User: The target is an Actinomycetes protein containing an antitoxin Xre/MbcA/ParS-like toxin-binding domain.

Target sequence: MTDTAMDRTSAGKTSASGKHREKPARGEDVGPKLLPMKVRAAASAVGGQANLAEWVGVARSQPTRWAAGETEPSTAVARAVTDLEFIASRARMVWSDSVLPDWLNGHNAFLDGATPLEMIRQGRTSEVLDAITGDEAGVYA

Starting antibody Fv, numbered sequentially along its heavy (H:) and light (L:) chains: VH: QVQLVQSGAEVKKPGASVKVSCKAFGYTFTNYAMHWVRQAPGQGLEWVGWINPRSGSTNYAQKFQGRVTMTRDTSISTAYMELSRLRSDDTAVYYCARFAWPYSPNSIWGQGTMVTVSS VL: DIQMTQSPSSVSASVGDRVTIACRASESVSRFLNWYQQRPGKAPQLLIYAASNLQSGVPSRFSGSGSGTDFTLTINSLQPEDFATYYCQQSFGSSATFGGGTKLEIK

Predicted structure:
């Protein structure tokens, strides 16, 4: 399943390589500022800033530049990164940092065979939260 | 306690069907996928498939496509696996198993159900 | 379905020995590889998840390594309770297929 609604609007431009760009038009396609701490937490959850960039379909330099305040992501990318950070914060109550990237990338039968990252990209974070809640109960049982 | 309790042993003739049940206790049944795994006498573990109890969605191993049906009844926290057109090489212990995430840490297994297929 | 191939199918070893069991996937499973121990008449029990992480309560003499298609379970200084059958299992795809097993027997 492709999450086209969130990615396609970020492209206004040149984007032969799946990045958002250079110089997106100011104002219309630029989302809210991402807090540097959220960018770093989201990147840590997926194993680094390069992985974060690949997940949202932007140039590898962009997460570093967002964290430094030098550029702003599109609205769709900002939402995806914020949702990932929120899910990762919840998931760290259940899994260690070494396991979290594997969980986020694994095909999950409770998610009908999708990965948590695919679900988060599609905006289906409540289903991912349900998966984490179930796993948390299993840890404490 | 979290546990999975399966229905009792079955003896069937070739060509028949068997339906094994797996009742969950001590956890929210709809928050976890249920897997089915079988083991023929003296042989290894063989994954049969999973069901998502929330949605009813299933995925079956290729060799069982067309012969296995997995269902559930969420009102009694019970999963079912039905295998049709039985043959002697379907003789095995059938386990249900709950996995805590998509790759099996903290797995919980039922006690197993022996299904014997003989003429 | 991703095929899992385990070798050897059996190993004869003595208490105190080091044993290595290999598992190969037909396509990459990243780090989504688990190891189980099964004693006769019992359901399998998880030893290692995500290739190298020991399940709670598992002795440190067990270790796992690998990523992609090739994985290894190592048991250092075998103890009498380690004579059992060991299975790898992948969970990368939407399936959860197992290797054929390795029976570890006392020499």
């Amino acid at each position: 399943m492709t999450d086209t609604a969130m990615d396609r609007t970020s492209a206004g431009k040149t984007s032969a390589s799946g990045k958002h760009r250079e110089k997106p038009a100011r104002g219309e396609d630029v989302g809210p500022k991402l807090l540097p701490m959220k960018v770093r937490a989201a990147a840590s959850a997926v194993g680094g800033q390069a992985n974060l960039a690949e997940w949202v379909g932007v140039a590898r330099s962009q997460p570093t530049r967002w964290a430094a305040g030098e550029t702003e992501p599109s609205t769709a990318v900002a939402r995806a990164v914020t949702d990932l950070e929120f899910i990762a914060s919840r998931a760290r109550m259940v899994w260690s940092d070494s396991v979290l990237p594997d969980w986020l990338n694994g095909h999950n039968a409770f998610l009908d065979g999708a990965t948590p990252l695919e679900m988060i990209r599609q905006g289906r974070t409540s289903e991912v939260l349900d998966a984490i809640t179930g796993d948390e109960a299993g840890v404490y049982a | 306690q979290v546990q999975l309790v399966q229905s009792g042993a079955e003896v069937k003739k070739p060509g028949a069907s068997v339906k094994v049940s797996c009742k969950a206790f001590g956890y929210t049944f709809t928050n976890y996928a249920m897997h089915w795994v079988r083991q023929a006498p003296g042989q290894g573990l063989e994954w049969v498939g999973w069901i998502n109890p929330r949605s009813g969605s299933t995925n079956y191993a290729q060799k069982f496509q067309g012969r296995v049906t997995m269902t559930r009844d969420t009102s009694i926290s019970t999963a079912y696996m039905e295998l049709s057109r039985l043959r002697s090489d379907d003789t095995a212990v059938y386990y249900c198993a709950r996995f805590a995430w998509p790759y099996s840490p903290n797995s919980i297994w039922g006690q197993g159900t022996m299904v014997t297929v003989s003429s | 379905d991703i095929q899992m191939t385990q070798s050897p199918s059996s190993v004869s070893a003595s208490v105190g020995d080091r044993v290595t069991i290999a598992c190969r996937a037909s396509e990459s499973v990243s780090r989504f590889l688990n190891w189980y121990q099964q004693r006769p008449g019992k359901a399998p029990q998880l030893l290692i998840y995500a290739a190298s992480n020991l399940q709670s309560g598992v002795p440190s003499r067990f270790s796992g390594s690998g990523s992609g298609t090739d994985f290894t379970l190592t048991i250092n200084s075998l103890q009498p309770e380690d004579f059992a059958t060991y299975y790898c299992q992948q969970s990368f795809g939407s399936s959860a297929t197992f290797g054929g097993g390795t029976k570890l027997e006392i020499k």

All structures and effects here come from computed predictions, not measurements.

The first candidate changes L: arginine 31 to serine. The arginine forms a salt bridge with target Asp102. Does this strengthen or weaken the predicted complex?

Advisor: It does neither, so the parent sequence stays. L:Ser31 hydrogen-bonds to the same aspartate, which suggests that a neutral polar contact can stand in for the charged one here.

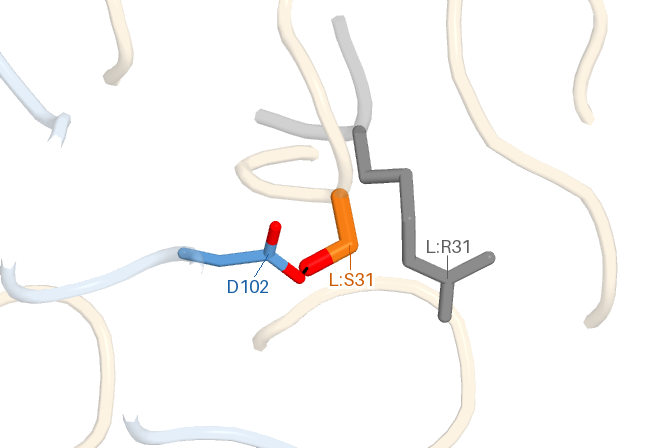
L: arginine 31 to serine beside target Asp102, with the old side chain gray, the new one orange and the target blue. These views use one predicted model apiece and draw its polar contacts as dashes; the discussion ignores those that don't recur across predictions.

User: Next come H: asparagine 52 to glutamine and L: alanine 50 to lysine. The asparagine rests against target Phe110 and hydrogen-bonds to its backbone and to Asp112, while the alanine has no steady contact. Do they do anything to binding at all?

Advisor: Yes, they greatly weaken predicted binding and are dropped. The antibody can no longer be placed reliably on the target. The longer glutamine may overshoot the asparagine's partners, but the lysine could also be responsible.

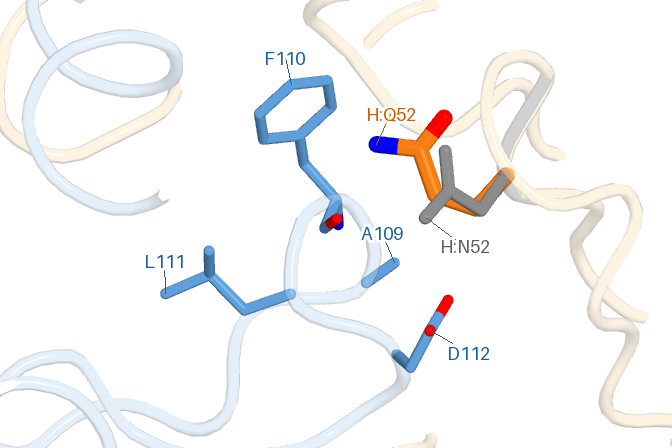
H: asparagine 52 to glutamine, overlaid on the parent's pose, with target Ala109, Phe110, Leu111 and Asp112.

User: Take H: arginine 54 to tryptophan, H: asparagine 106 to lysine and L: asparagine 53 to phenylalanine. The arginine lies against target Phe110 and forms salt bridges with Glu127 and Asp130. The asparagines only graze target Val139 and Val99, respectively. Does this candidate still hold on as well?

Advisor: No, it is predicted to hold on far less well, and the parent sequence stands. Its position is too uncertain to give contacts. Tryptophan cannot form salt bridges, a plausible cost, although that substitution is not tested alone.

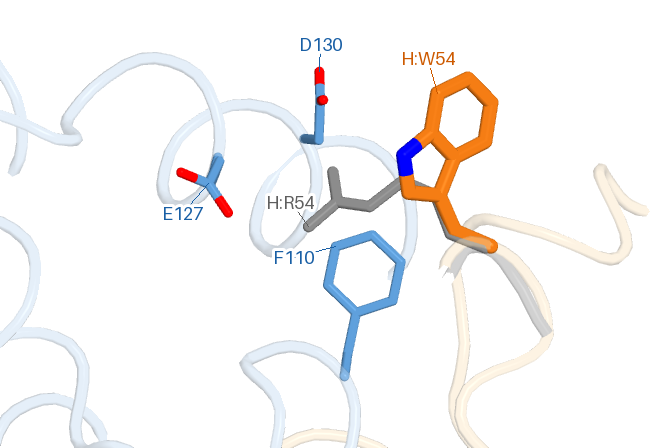
H: arginine 54 to tryptophan, overlaid on the parent's pose, with target Phe110, Glu127 and Asp130.

User: What about H: asparagine 31 to serine, H: arginine 98 to lysine and L: glycine 93 to alanine? The asparagine brushes target Phe110 and Gly134, the arginine has no lasting contact, and the glycine skims target His107. Is this candidate predicted to bind more strongly?

Advisor: No, it is predicted to bind more weakly and is set aside. No dependable arrangement emerges, and the faint original contacts do not explain the loss.

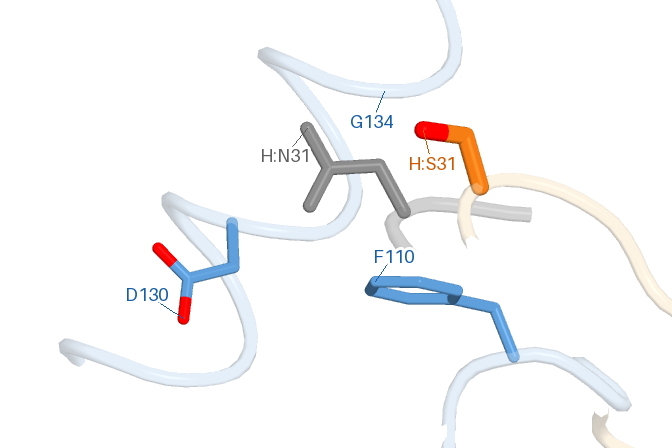
H: asparagine 31 to serine near target Phe110, Asp130 and Gly134.

User: Another candidate pairs H: asparagine 31 to arginine with H: serine 107 to threonine. The asparagine again just brushes target Phe110 and Gly134, and the serine has no steady target partner. Does the pair favour binding or disfavour it?

Advisor: It favours binding in the prediction, and this becomes the parent sequence. H:Arg31 hydrogen-bonds to the backbone of target Asp130, while H:Thr107 gains no stable contact. Arginine's reach is a plausible explanation, but the substitutions cannot be separated here.

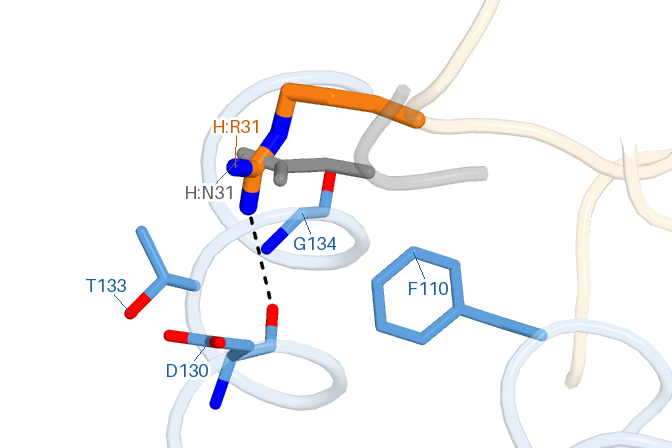
H: asparagine 31 to arginine near target Phe110, Asp130, Thr133 and Gly134.

User: Now take H: asparagine 52 to proline, replacing the residue that hydrogen-bonds to target Asp112 and the Phe110 backbone. Describe how this candidate binds compared with the parent sequence.

Advisor: It is expected to bind far more weakly, so the asparagine stays. No trustworthy placement is found. Proline cannot donate hydrogen bonds and may distort the loop. Together with the glutamine candidate, this suggests that the site needs a short polar side chain.

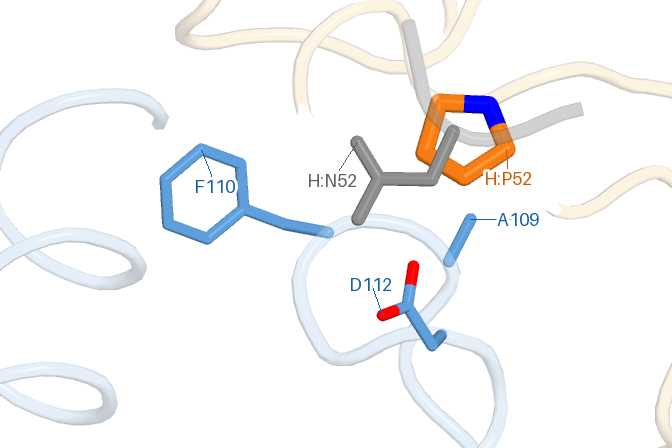
H: asparagine 52 to proline beside target Ala109, Phe110 and Asp112.

User: L:Ser30 hydrogen-bonds to target Asp102. Does changing L: serine 30 to arginine strengthen or weaken the complex?

Advisor: It strengthens the modelled complex and is carried forward. L:Arg30 forms a salt bridge with target Asp102 and lies against both that residue and Asn105. The gain probably comes from combining a complementary charge with a longer side chain that covers more surface.

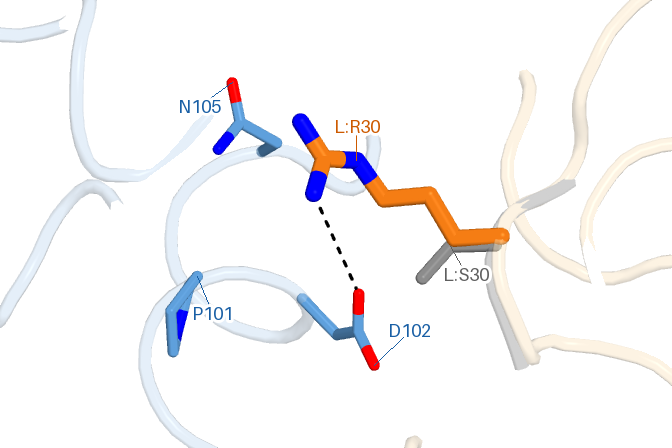
L: serine 30 to arginine beside target Pro101, Asp102 and Asn105.

User: With that arginine engaging target Asp102 and Asn105, does changing L: arginine 30 to histidine do anything to binding?

Advisor: Yes, it weakens computed binding, so the arginine remains. L:His30 scarcely reaches target Asp102, and the salt bridge is gone. Histidine is shorter and mostly uncharged at neutral pH, which supports the idea that this position rewards length and positive charge.

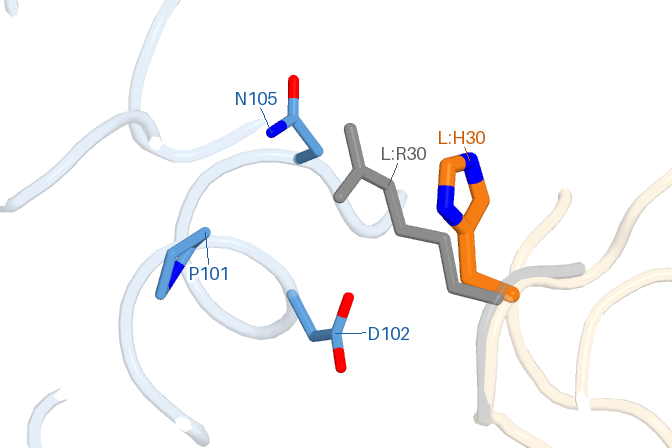
L: arginine 30 to histidine beside target Pro101, Asp102 and Asn105.

User: The next substitution is H: proline 105 to serine, where the proline makes no consistent target contact. Does the candidate hold on as well as before?

Advisor: No, it is predicted to hold on less well, and the proline is kept. Serine makes no consistent contact either, so contacts do not explain the result. Proline's ring restricts the backbone and may help shape the third heavy-chain binding loop.

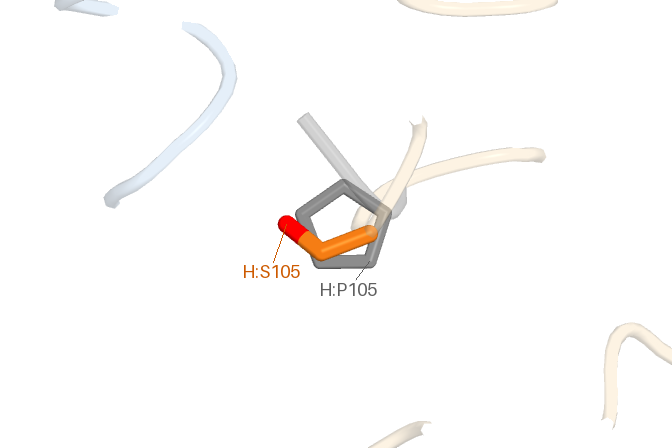
H: proline 105 to serine, with no target residue close enough to be drawn.

User: L:Phe92 sits against target Asn105 and Gly106 and shares a backbone hydrogen bond with His107. Is changing L: phenylalanine 92 to arginine predicted to give stronger binding?

Advisor: No, predicted binding is much weaker, and the parent sequence is unchanged. L:Arg92 keeps the backbone bond but loses the packing, and H:Asn52 no longer rests on target Phe110. A flat ring probably suits the exposed backbone around target Gly106 and may help seat the whole antibody.

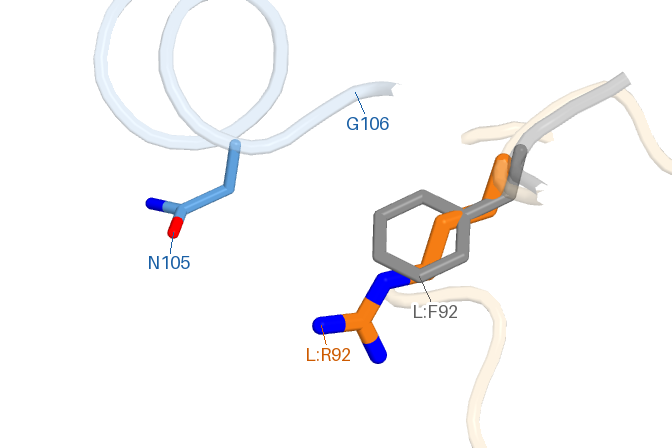
L: phenylalanine 92 to arginine beside target Asn105 and Gly106.

User: Consider H: tyrosine 103 to leucine, L: arginine 31 to serine and L: phenylalanine 92 to arginine. On the target, the tyrosine touches Val99 and hydrogen-bonds to Asp102, L:Arg31 engages Asp102 and the Ser98 backbone, and the phenylalanine meets Asn105, Gly106 and His107. Does this favour binding or disfavour it?

Advisor: It strongly disfavours modelled binding, so the candidate is discarded. H:Leu103 nestles against target Val99, Asp102 and Trp103, L:Ser31 hydrogen-bonds to Asp102, and L:Arg92 has no steady contact. Since L:Arg92 is damaging alone, it could account for the loss, leaving the leucine's effect unknown.

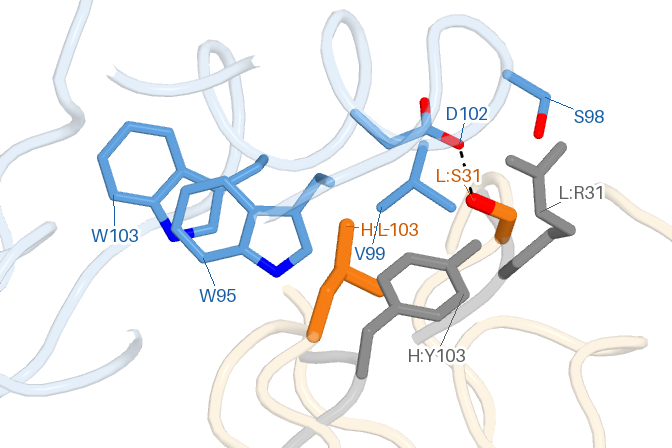
H: tyrosine 103 to leucine and L: arginine 31 to serine, with target Trp95, Ser98, Val99, Asp102 and Trp103.

User: Now combine H: tryptophan 101 to glycine, H: tyrosine 103 to leucine and L: serine 94 to threonine. On the target, the tryptophan contacts Trp103, Gly106, His107 and Asn108, the tyrosine meets Val99 and Asp102, and the serine grazes His107. How does binding compare with the parent sequence?

Advisor: It is predicted to be tighter, and all three substitutions join the parent sequence. H:Gly101 only brushes target Asp135, H:Leu103 leans on target Trp103, and L:Thr94 rests against target His107. Removing the bulky tryptophan may let the loop settle with leucine against the target's aromatic ring, while threonine's extra methyl may improve packing. No substitution can be credited individually.

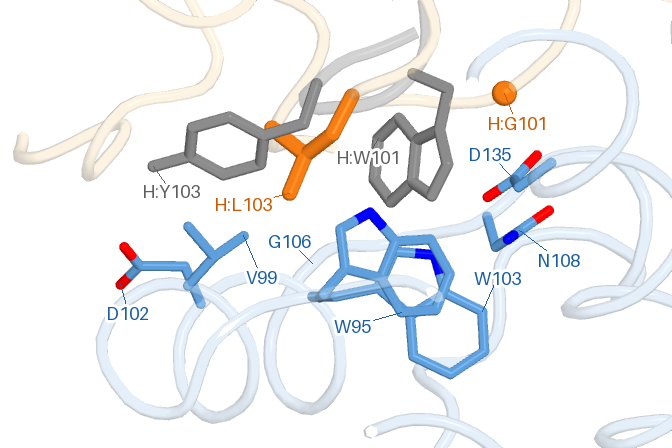
H: tyrosine 103 to leucine and H: tryptophan 101 to glycine, with target residues including Val99, Asp102, Trp103 and Asp135.

User: Next are H: arginine 31 to histidine, H: serine 57 to arginine and L: arginine 30 to lysine. H:Arg31 now forms a salt bridge with target Asp130, the serine adjoins target Asp112, and L:Arg30 engages target Asp102 and Asn105. Do these strengthen or weaken the complex?

Advisor: They weaken the predicted complex sharply and are not kept. The new contacts cannot be assigned with confidence. Histidine may give up a salt bridge, lysine may fit differently from arginine, and H:Arg57 may crowd target Asp112 despite its complementary charge.

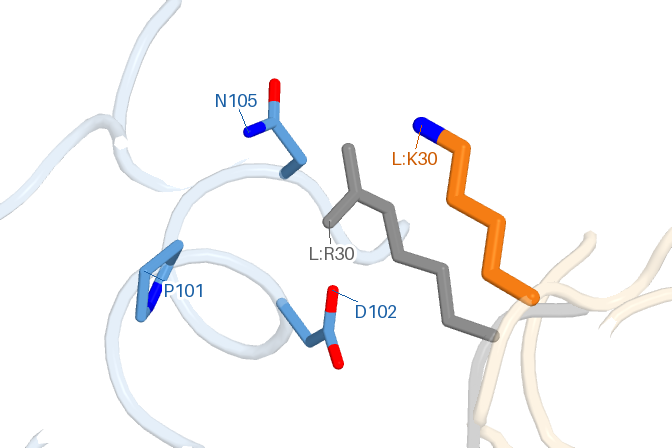
L: arginine 30 to lysine beside target Pro101, Asp102 and Asn105.

User: What of H: asparagine 52 to phenylalanine, L: arginine 30 to glutamine and L: phenylalanine 92 to histidine? On the target, the asparagine holds Phe110 and Asp112, the arginine Asp102 and Asn105, and the phenylalanine Gly106 and His107. Is binding affected at all?

Advisor: Yes, it is computed to be far weaker, so the parent sequence stays. No reliable binding geometry emerges. Phenylalanine lacks asparagine's hydrogen-bonding amide, glutamine lacks arginine's charge, and histidine offers a more polar ring, so any of them might contribute.

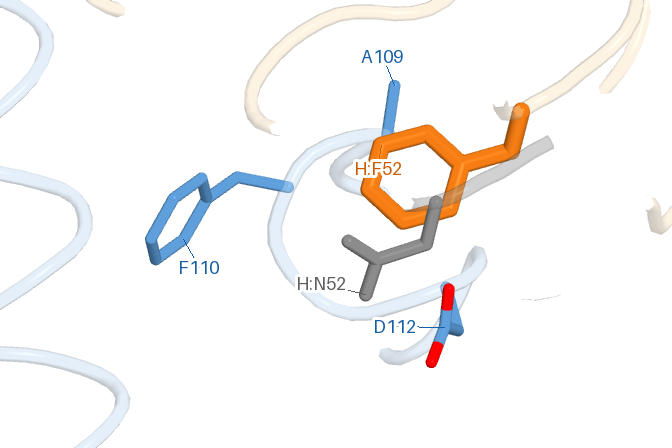
H: asparagine 52 to phenylalanine beside target Ala109, Phe110 and Asp112.

User: Take H: arginine 31 to asparagine with H: leucine 103 to serine. The arginine pairs with target Asp130, and the leucine lies on target Trp103. Does this candidate still hold on as well?

Advisor: No, its predicted hold is much poorer, and it is dropped. H:Asn31 only skims target Phe110 and Gly134, while H:Ser103 touches and hydrogen-bonds to target Trp95. Elsewhere, H:Pro105 loses a contact it has in the parent with target Val139, and L:Arg31 loses its bonds to target Ser98 and Asp102. Giving up a salt bridge and nonpolar packing together may shift the wider interface.

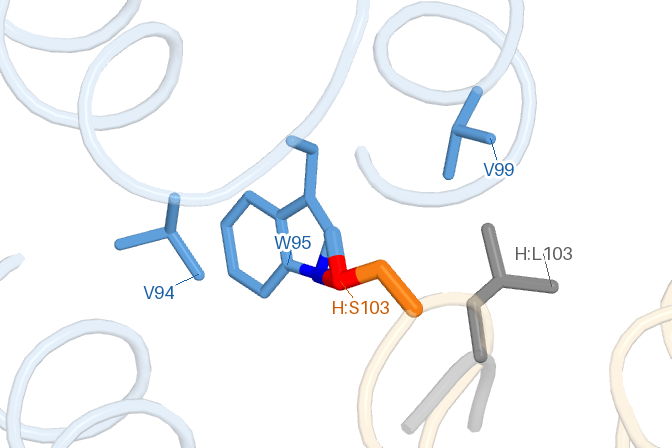
H: leucine 103 to serine, with the parent overlaid on the new pose, near target Val94, Trp95 and Val99.

User: Which design is best overall?

Advisor: It is the one carrying H:Arg31, H:Gly101, H:Leu103, H:Thr107, L:Arg30 and L:Thr94. It is predicted to bind far better than the starting antibody, with moderate confidence in its interface.

Final sequence: VH: QVQLVQSGAEVKKPGASVKVSCKAFGYTFTRYAMHWVRQAPGQGLEWVGWINPRSGSTNYAQKFQGRVTMTRDTSISTAYMELSRLRSDDTAVYYCARFAGPLSPNTIWGQGTMVTVSS VL: DIQMTQSPSSVSASVGDRVTIACRASESVRRFLNWYQQRPGKAPQLLIYAASNLQSGVPSRFSGSGSGTDFTLTINSLQPEDFATYYCQQSFGTSATFGGGTKLEIK

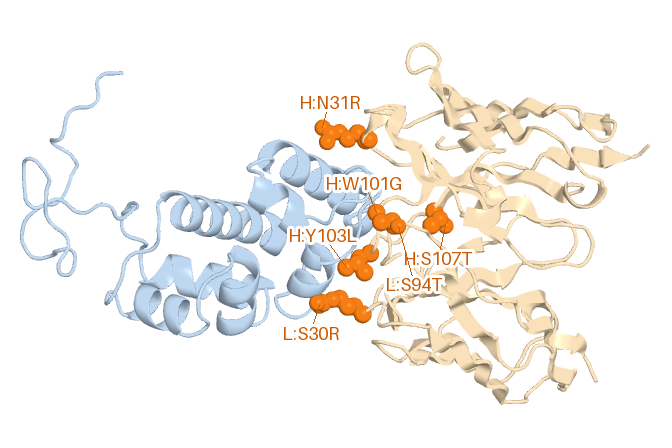
The whole final complex, with the target pale blue, the binder pale orange and side chains that differ from the start as orange spheres.

User: What does this target want from a binder?

Advisor: The predictions favour long, positive side chains facing the target's acidic residues: L:Arg30 at Asp102, H:Arg31 at Asp130 and H:Arg54 at Glu127. The evidence is cleanest for L:Arg30, which outperforms both serine and histidine. Neighbouring L:Arg31 accepts serine, at least in the starting antibody.

Around target Phe110 and Asp112, they favour the short, hydrogen-bonding H:Asn52, flanked by H:Trp50, H:Ser55 and H:Ser57. Target Gly106 appears to suit the flat ring of L:Phe92. H:Leu103 against target Trp103 and L:Thr94 against target His107 are favoured as a set with the small H:Gly101.

They argue against proline in place of H:Asn52, arginine in place of L:Phe92 and serine in place of H:Pro105. Larger replacements for H:Asn52 and serine for H:Leu103 also look unfavourable, though they appear only alongside other substitutions. Positive charge seems to help where it reaches an acidic partner without displacing good packing.